# An antibody Fv against a bacterial nucleotidyltransferase

The target is a nucleotidyltransferase from Phaeodactylibacter xiamenensis. Its site consists of helices and adjoining loops, where exposed hydrophobic side chains lie among charged and polar ones.

Target sequence: MQLKQQHIDIIQRYFSQQPVKRAYLFGSYAKAEADANSDVDILVDLEYKEGIGLLFIEMQLALEDLLKKKVDLVSTKALSKHIAPLIEKDKRLIYEK

Starting Fv: VH: EVQLVESGGGLVQPGKSLKLSCEASGFLFEYKSMHWVRQAPGRGLESVAYINPDGSNKKYADAVKGRFTVSRDNAKNLLFLQMNILKSEDTAMYYCARDIMMLDYWGQGTMVTVSS VL: DIQMTQSPSSLPASLGDRVTINCQASQDIGEYLNWYQQKPGKAPKLLIYYANILQDGVPSRFSGSGSGRDSSFTISSLESEDIGSYYCQQSYDELYTFGPGTKLEIK

Predicted starting complex, target first:
């Protein structure tokens, strides 16, 4: 199953209020292979801000509350060399500032 | 754990000024848009002002444009409302509220009474 | 500013009734519409956001719908604890404006 447009709209509106340059969907929702229990996997390009680590945790928790789903929020800076090519292949742009 | 505490209300004469404060705690204040909303006694909710996280974008209701100024001090977790040229119709409970796409947390309000 | 209207302004109802409150915006706001409940002497409480999503802890008897200019809020079976005022509020633009409110009373 794909992520509903309602959820994409929520993600876009939330990130427009945050220091996020771009966001991508990846994982099972990006491949239309998700089920009702699948995490929403989101890759973000962040603007640098003081306190960014706490903001990152807060954004993940806020998105979980807003979407009523588990969210796995990953920074592009945190991607390992082994995982990055897999994500790059399947990622879908869902937000750009 | 999120707290918003308004202060600075009171009784003032028409034409005078008053500055309200809202102290925020329990969240990353500098990354949140904030709002001032008022409610006259026995009346409905009325938006007053909006301010984005870094304070570069501000919006005001038509009834207060040119008289009120919203500002913030992110280092001190403070939101302000400077109210100039107060009128009797400005008499209301003033709330500050946190924005995460909707107003999910509100303060208790501070009462402003504008009367001769 | 986006103007919001609400009907009815006052709504006497009996326990167990289905109650509907209507909200209209001065322009297309999509689904960027929220509903709040306010008890006397208290700050407003968020019930519904993005037209139809219930906030955590809100009973399932509450629901919302709408898109564009027209939205509605429904209580499927009124309970005594539902007494209070209800406000719609657009979140389409940066200045979030409210409807004038509906006072819900149990007769």
């Amino acid at each position: 199953m794909q992520l509903k447009q309602q959820h994409i709209d929520i993600i876009q509106r939330y990130f427009s209020q945050q220091p996020v340059k771009r966001a991508y969907l990846f994982g099972s929702y990006a491949k239309a292979e998700a089920d009702a229990n699948s995490d929403v996997d989101i890759l973000v390009d962040l603007e640098y801000k003081e306190g960014i680590g706490l903001l990152f945790i807060e954004m993940q928790l806020a998105l979980e509350d807003l979407l009523k789903k588990k969210v796995d929020l990953v920074s592009t800076k945190a991607l390992s060399k082994h995982i990055a090519p897999l994500i790059e292949k399947d990622k879908r742009l869902i937000y750009e500032k | 754990e999120v707290q918003l505490v308004e202060s600075g209300g009171g009784l003032v004469q028409p034409g005078k000024s008053l500055k309200l404060s809202c102290e925020a705690s329990g969240f990353l204040f500098e990354y949140k848009s904030m709002h001032w909303v008022r409610q006259a006694p026995g009346r409905g909710l009325e938006s007053v002002a909006y301010i984005n996280p870094d304070g570069s974008n501000k919006k005001y209701a038509d009834a207060v444009k040119g008289r009120f100024t919203v500002s913030r001090d992110n280092a001190k977790n403070l939101l302000f409302l400077q109210m100039n040229i107060l009128k009797s119709e400005d008499t209301a409970m003033y709330y500050c509220a946190r924005d995460i796409m909707m107003l999910d947390y509100w303060g208790q309000g501070t009462m402003v009474t504008v009367s001769s | 500013d986006i103007q919001m209207t609400q009907s009815p302004s006052s709504l006497p109802a009996s326990l167990g009734d289905r109650v509907t409150i209507n909200c209209q915006a001065s322009q297309d706001i999509g689904e960027y519409l929220n509903w709040y409940q306010q008890k006397p002497g208290k700050a407003p409480k968020l019930l519904i956001y993005y037209a139809n999503i219930l906030q955590d802890g809100v009973p399932s008897r509450f629901s919302g719908s709408g898109s564009g200019r027209d939205s509605s809020f429904t209580i499927s079976s009124l309970e005594s604890e539902d007494i209070g005022s209800y406000y719609c509020q657009q979140s389409y633009d940066e200045l979030y404006t409210f409807g004038p409110g509906t006072k819900l009373e149990i007769k």

Residues are numbered sequentially along each chain, not by an antibody convention. One part of the site runs from target Gln6 to Pro19, and another includes Leu54, Leu55, Glu58, Asp65, Leu66 and Lys68. All structures and binding effects described here are computed and would need confirming by experiment. Each step is compared with the reference, the best design so far, which is initially the starting Fv.

## The light-chain framework and target Leu66

Step 1 combines heavy-chain Phe27Ser with light-chain Tyr49Thr/Ile53Met. Phe27 grazes target Glu58, and Ile53 rests against target Gln6. Tyr49, a framework residue, lies on target Leu66 and hydrogen-bonds to the backbone of Asp65 and Leu66. After these mutations, the predicted affinity is lower. Thr49 makes no lasting contact, Met53 shifts to target Ile10, and Ser27 only brushes Leu54. Although new contacts form elsewhere, light-chain Tyr50 and Asn52 lose their hydrogen bonds to target Asp9 and Gln6. A loosened light-chain grip is the likely cost.

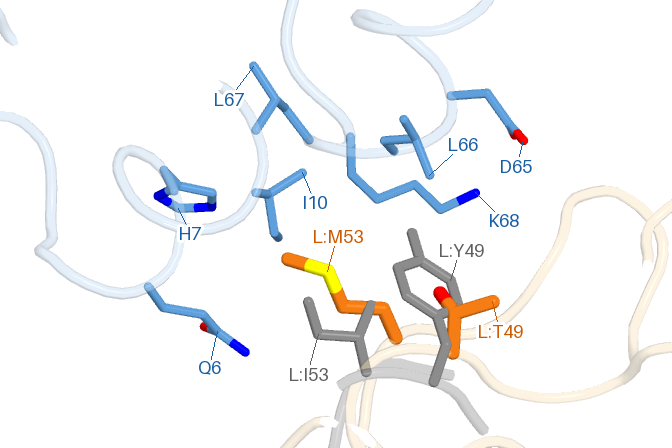
Light-chain Tyr49Thr/Ile53Met, with old side chains in gray, new ones in orange, and target residues including Gln6, Ile10 and Leu66 in blue. Dashes in these pictures mark polar contacts in a single prediction; a bond that most other predictions lack is treated as absent in the text.

Step 2 pairs heavy-chain Leu28Ile, where leucine touches target Leu54, Leu55 and Glu58, with light-chain Tyr49Leu at the Asp65 and Leu66 contact. The expectation is that the pair weakens binding. Ile28 keeps its neighbours and adds a backbone hydrogen bond to Glu58. Leu49 still reaches Leu66 but has no hydroxyl to bond with the target backbone, which seems the more probable cause.

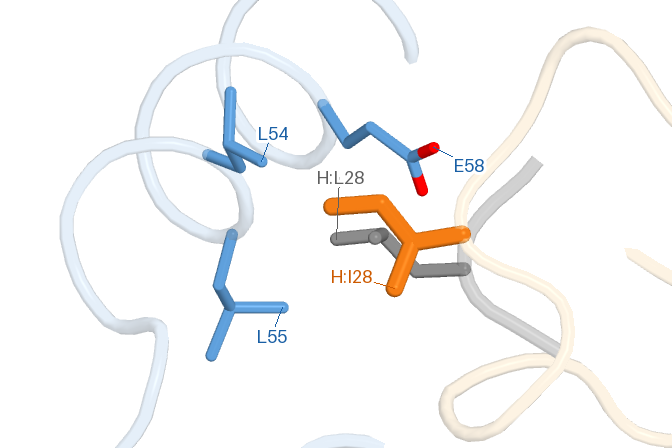
Heavy-chain Leu28Ile beside target Leu54, Leu55 and Glu58.

Step 3 introduces heavy-chain Asp99Thr and light-chain Tyr49Ile/Tyr92Asn. Unlike the hydrogen-bonded Tyr49, Asp99 and Tyr92 only skim the target, at Gln17 and Arg13 respectively. The variant is modelled as a compromised binder. Thr99 and Asn92 remain peripheral, while Ile49 touches Leu66 without the hydrogen bonds. Hydrophobic contact alone appears insufficient to replace this tyrosine.

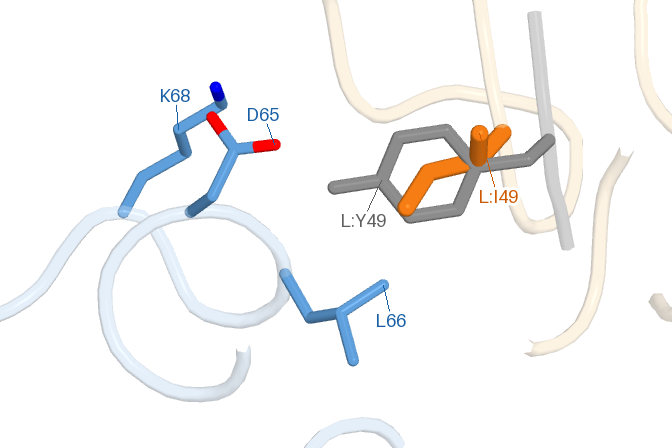
Light-chain Tyr49Ile beside target Asp65, Leu66 and Lys68.

## CDR-H1, CDR-H3 and CDR-L2 along the helices

Step 4 makes heavy-chain Tyr31Phe/Asp99Glu. Tyr31 in CDR-H1 sits against target Pro19 and Leu55, and Asp99 in CDR-H3 grazes Gln17. The prediction for Tyr31Phe/Asp99Glu: a better binder, which becomes the reference. Phe31 lies against target Leu54, Leu55 and Glu58, while Glu99 has no stable partner. Heavy-chain Ile100 and Met102 now reach target Leu66, although heavy-chain Asp104 approaches the like-charged target Asp65. Removing the hydroxyl may suit the leucine patch, but the two mutations are not separated.

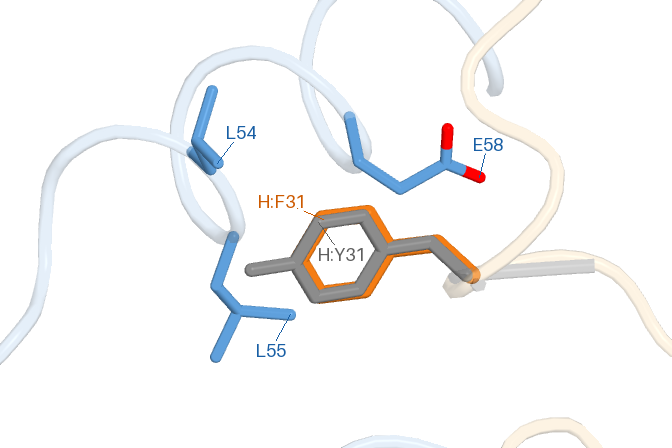
Heavy-chain Tyr31Phe near target Leu54, Leu55 and Glu58, with the old binder laid onto the new pose.

Step 5 combines heavy-chain Leu28Trp and light-chain Ile53Tyr. In this reference Leu28 lightly touches target Leu54 and Glu58, and Ile53 in CDR-L2 contacts Gln6. After the pair, the computed affinity is much lower. Trp28 meets target Ile57 and Glu58, and Tyr53 spreads over Gln6, His7 and Ile10, hydrogen-bonding to His7. However, light-chain Gln55 and Tyr92 lose hydrogen bonds to target Lys68 and Arg13. The larger rings may gain local contact at the expense of overall fit.

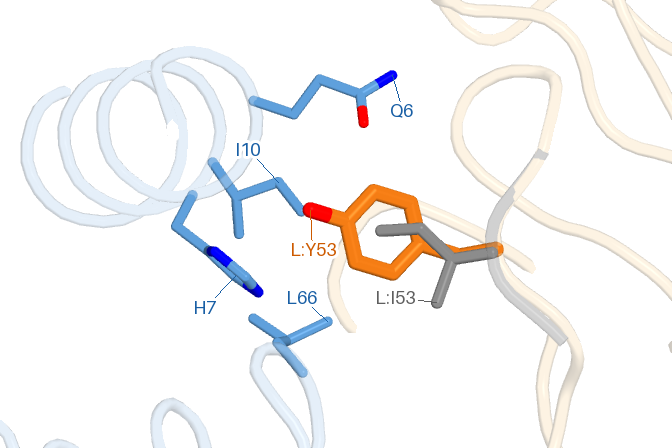
Light-chain Ile53Tyr beside target Gln6, His7 and Ile10.

Step 6 makes heavy-chain Ile100Pro and light-chain Tyr92Phe. Ile100 leans on target Asp65 and Leu66, and Tyr92 has a backbone hydrogen bond to Arg13. These mutations are expected to weaken binding. Phe92 preserves that bond, whereas Pro100 contacts target Tyr14 instead. Proline restricts the backbone and lacks an amide hydrogen, so it may distort CDR-H3.

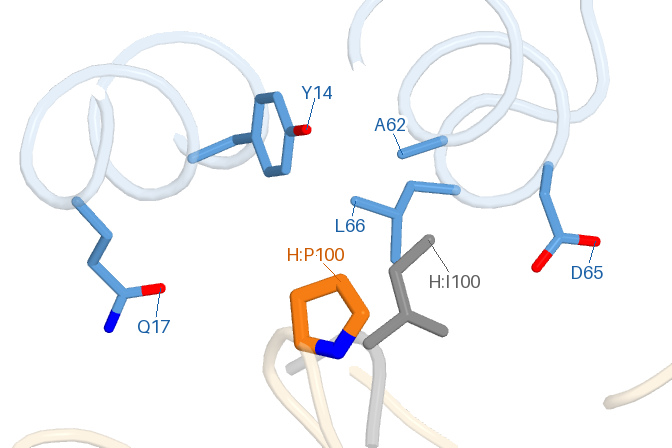
Heavy-chain Ile100Pro among target Tyr14, Asp65 and Leu66.

Step 7 joins heavy-chain Phe31Thr to light-chain Tyr32Ile, replacing the rings that touch the target's leucine patch and Arg13, respectively. In the model, the variant binds about as well as the reference, which is retained. Thr31 still contacts target Leu55 and Ile32 still contacts Arg13, suggesting that neither ring is indispensable.

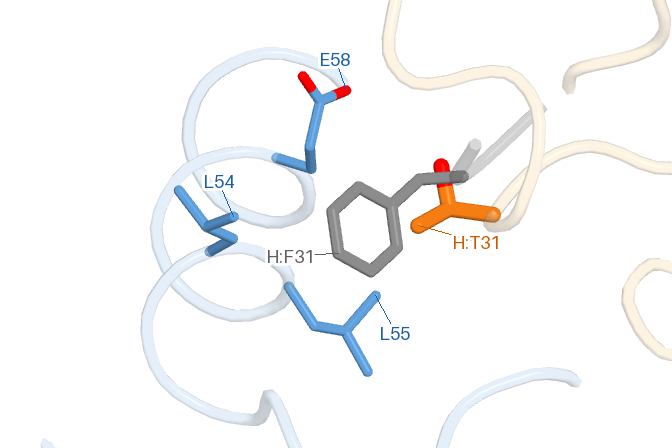
Heavy-chain Phe31Thr beside target Leu54, Leu55 and Glu58.

Step 8 brings heavy-chain Ile100Phe, at the contact with target Asp65 and Leu66, together with light-chain Asn52Phe, where asparagine hydrogen-bonds to target Gln6. The prediction for this pair: a far worse binder. No reliable bound arrangement emerges, so contacts cannot explain the result. Crowding and the loss of a polar partner for Gln6 are both plausible.

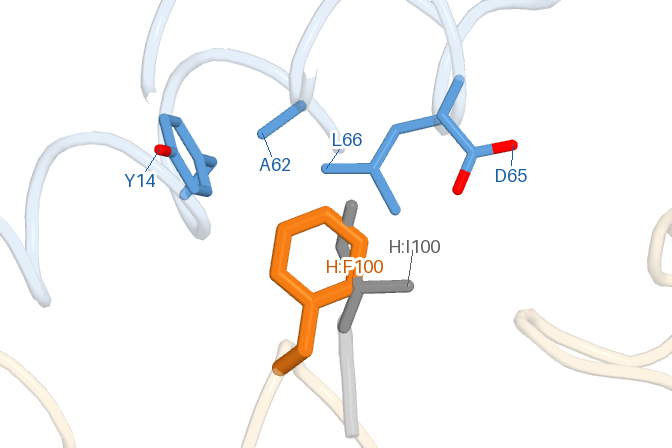
Heavy-chain Ile100Phe with target Tyr14, Ala62, Asp65 and Leu66.

Step 9 combines heavy-chain Phe31His with light-chain Asn52His/Leu54Ile. Phe31 covers the leucine patch, Asn52 bonds to target Gln6, and light-chain Leu54 grazes target Lys68. After these mutations, the predicted affinity falls. His52 and Ile54 preserve their predecessors' contacts, but His31 retains only target Leu55. Light-chain Ile53 and Gln55 release target Gln6 and Lys68, losses that apparently outweigh new contacts from heavy-chain Leu28 and Glu99.

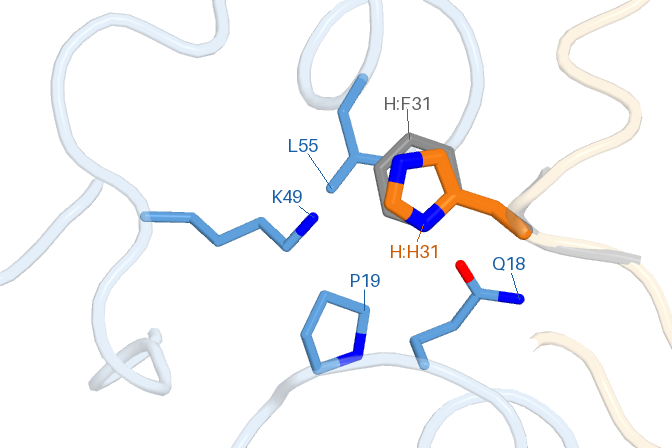
Heavy-chain Phe31His near target Pro19, Lys49 and Leu55, with the old binder laid onto the new pose.

## Around target Asp65 and Lys68

Step 10 pairs heavy-chain Phe31Arg, again at the leucine patch, with light-chain Asp56Arg. Asp56 forms a salt bridge with target Lys68 but lies near target Asp65. The expectation is weaker binding. Arg56 trades the Lys68 bridge for one with Asp65, while Arg31 touches target Leu55 and bonds to the Glu50 backbone. Exchanging bridges may gain little, and a charge beside the leucines may be costly. Heavy-chain Ile100 also leaves target Leu66.

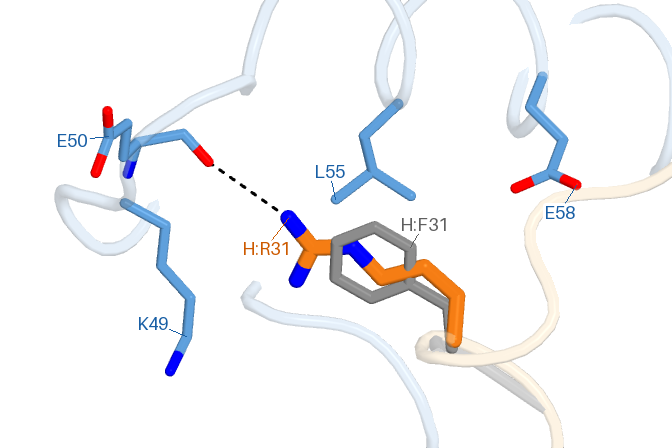
Heavy-chain Phe31Arg near target Glu50, Leu55 and Glu58, with the old binder laid onto the new pose.

Step 11 makes heavy-chain Met101Ile/Met102Arg in CDR-H3. Met101 touches target Ile10, Arg13, Tyr14 and Leu66, and Met102 touches Leu66. The variant is modelled as an improved binder and becomes the reference. Ile101 keeps all those partners except Ile10. Arg102 stays against Leu66 and adds a salt bridge to target Asp65, which heavy-chain Asp104 no longer approaches. Heavy-chain Leu28 also gains contact with the leucine patch as Phe31 yields some. Arginine plausibly helps by pairing charges without sacrificing packing, though Ile101 may contribute too.

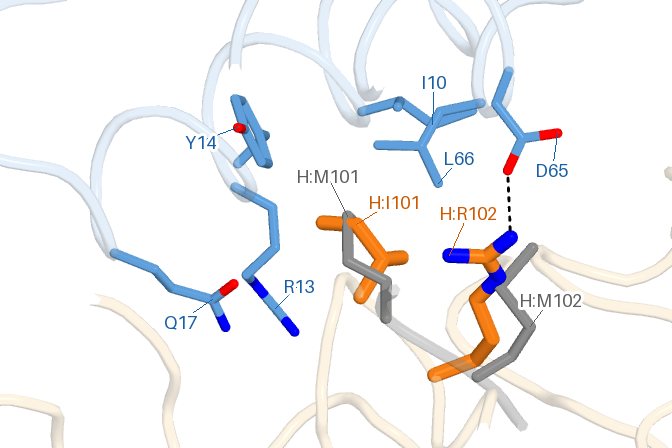
Heavy-chain Met101Ile/Met102Arg among target Arg13, Tyr14, Asp65 and Leu66.

Step 12 introduces heavy-chain Arg102Lys and light-chain Glu31Asp/Tyr49Asn. Arg102 and Tyr49 both engage target Asp65 and Leu66, while Glu31 has no lasting contact. The prediction for this combination: a worse binder. Lys102 keeps the salt bridge but sits near the positive target Lys68. Asn49 loses the backbone hydrogen bonds and scarcely reaches Leu66, and Asp31 remains unengaged. Both repulsion and the missing tyrosine could account for the decline.

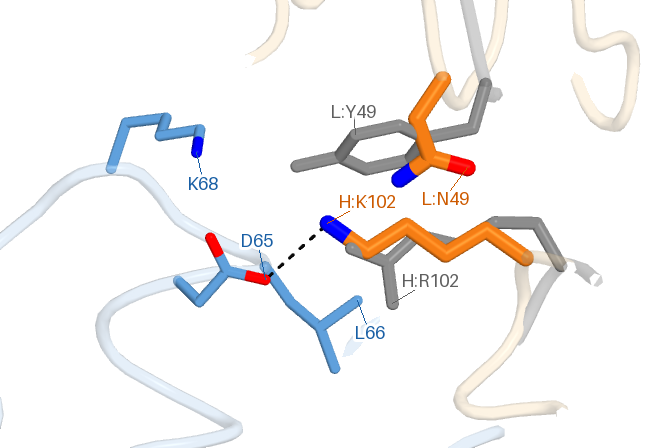
Heavy-chain Arg102Lys and light-chain Tyr49Asn beside target Asp65, Leu66 and Lys68.

## Around target Arg13, Tyr14 and Gln17

Step 13 combines heavy-chain Ile100Val and light-chain Tyr32Ala. Ile100 now contacts target Tyr14 and Leu66, and Tyr32 lies along Arg13. After both mutations, the computed affinity is about the same, and the reference stands. Val100 keeps both partners, while Ala32 loses Arg13, so that contact seems to contribute little.

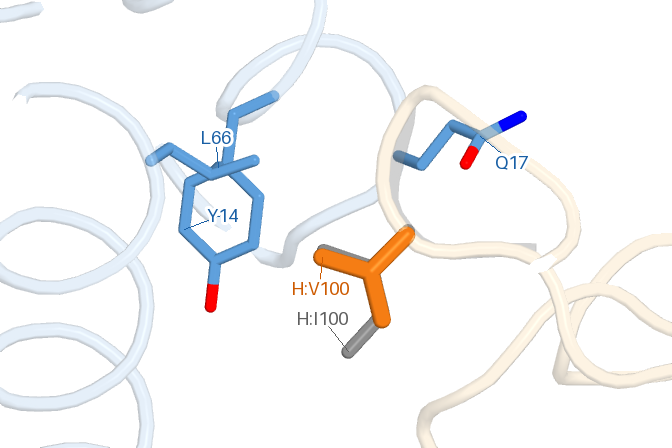
Heavy-chain Ile100Val beside target Tyr14, Gln17 and Leu66.

Step 14 makes heavy-chain Ser33Pro/Ile100Val with light-chain Tyr96Phe. Ser33 has no stable partner, Ile100 touches target Tyr14 and Leu66, and Tyr96 skims Arg13 and Gln17. The combination is expected to strengthen binding and becomes the reference. Pro33 settles against target Gln17, Val100 retains Tyr14, and Phe96 stays marginal. Since valine appeared in the neutral variant of step 13, proline's new contact, perhaps with a stiffer CDR-H1, is an attractive but unproven explanation.

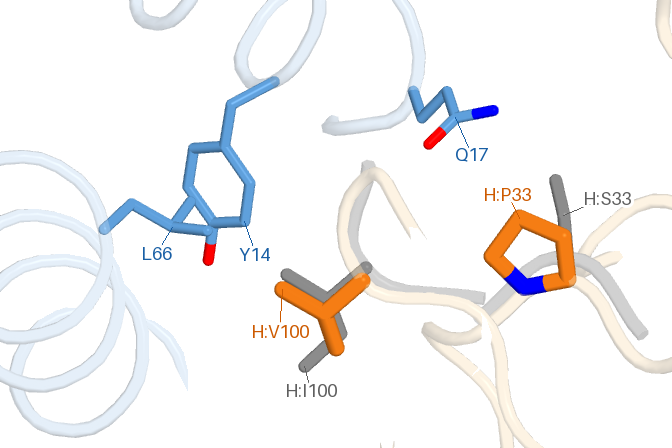
Heavy-chain Ser33Pro/Ile100Val beside target Tyr14, Gln17 and Leu66.

Step 15 makes heavy-chain Lys32Arg/Glu99Arg/Val100Ala. Lys32 forms a salt bridge with target Glu58, Glu99 now hydrogen-bonds to Gln17, and Val100 rests on Tyr14. The variant is modelled as a severely compromised binder. Its placement is too uncertain to assign contacts. Reversing a charge while shrinking the adjacent hydrophobic side chain may disrupt CDR-H3, and the Glu58 bridge may also suffer.

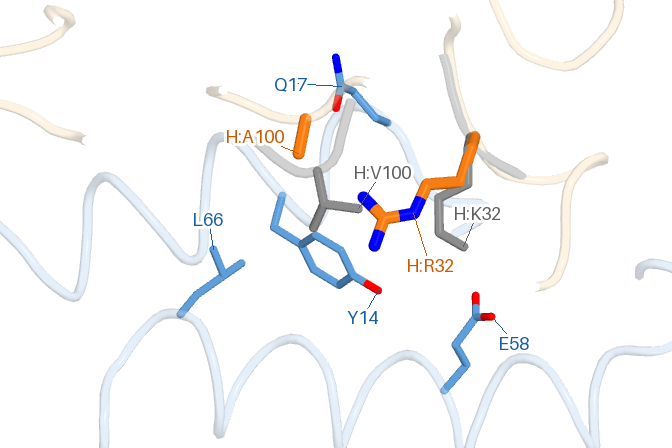
Heavy-chain Lys32Arg/Val100Ala near target Tyr14, Gln17 and Glu58, with the variant laid onto the earlier design's pose.

## The interface as a whole

The best design is that of step 14, predicted to bind far better than the starting Fv and with a confidently modelled interface. It carries heavy-chain Tyr31Phe/Ser33Pro/Asp99Glu/Ile100Val/Met101Ile/Met102Arg and light-chain Tyr96Phe.

Final Fv: VH: EVQLVESGGGLVQPGKSLKLSCEASGFLFEFKPMHWVRQAPGRGLESVAYINPDGSNKKYADAVKGRFTVSRDNAKNLLFLQMNILKSEDTAMYYCAREVIRLDYWGQGTMVTVSS VL: DIQMTQSPSSLPASLGDRVTINCQASQDIGEYLNWYQQKPGKAPKLLIYYANILQDGVPSRFSGSGSGRDSSFTISSLESEDIGSYYCQQSYDELFTFGPGTKLEIK

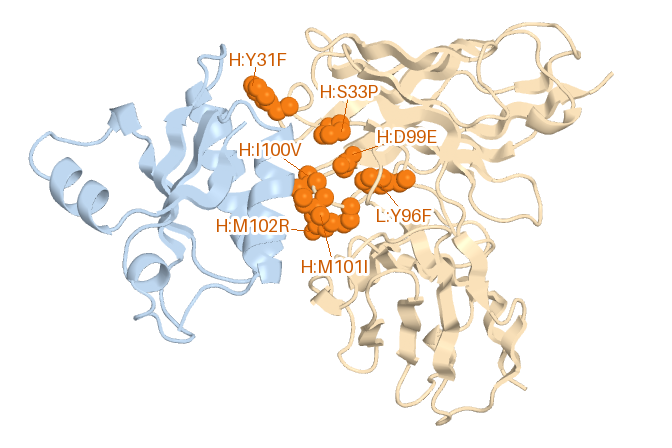
The whole final complex, with the target in pale blue, the binder in pale orange, and side chains that differ from the start as orange spheres.

Because every step changes several residues, preferences at single positions remain inferences. The predictions favor branched hydrophobic side chains at heavy-chain 100 and 101, over target Tyr14 and Leu66, followed by an arginine that pairs with Asp65. They favor heavy-chain Leu28 and Phe31 at the leucine patch, although threonine appears tolerable at 31. The favored design also holds target Glu58 with heavy-chain Lys32, and target Gln17 with heavy-chain Pro33 and Glu99.

On the light chain, the most consistent preference is Tyr49, whose ring covers target Leu66 while its hydroxyl bonds to the backbone. Light-chain Tyr50, Asn52 and Ile53 engage the helix around target Gln6, and light-chain Asp56 pairs with target Lys68, whereas light-chain 32 accepts smaller residues. The predictions disfavor combinations that remove light-chain Tyr49, put large rings at heavy-chain 28 or 100 or light-chain 52 or 53, place proline or alanine at heavy-chain 100, or bring arginine to heavy-chain 31 or 99.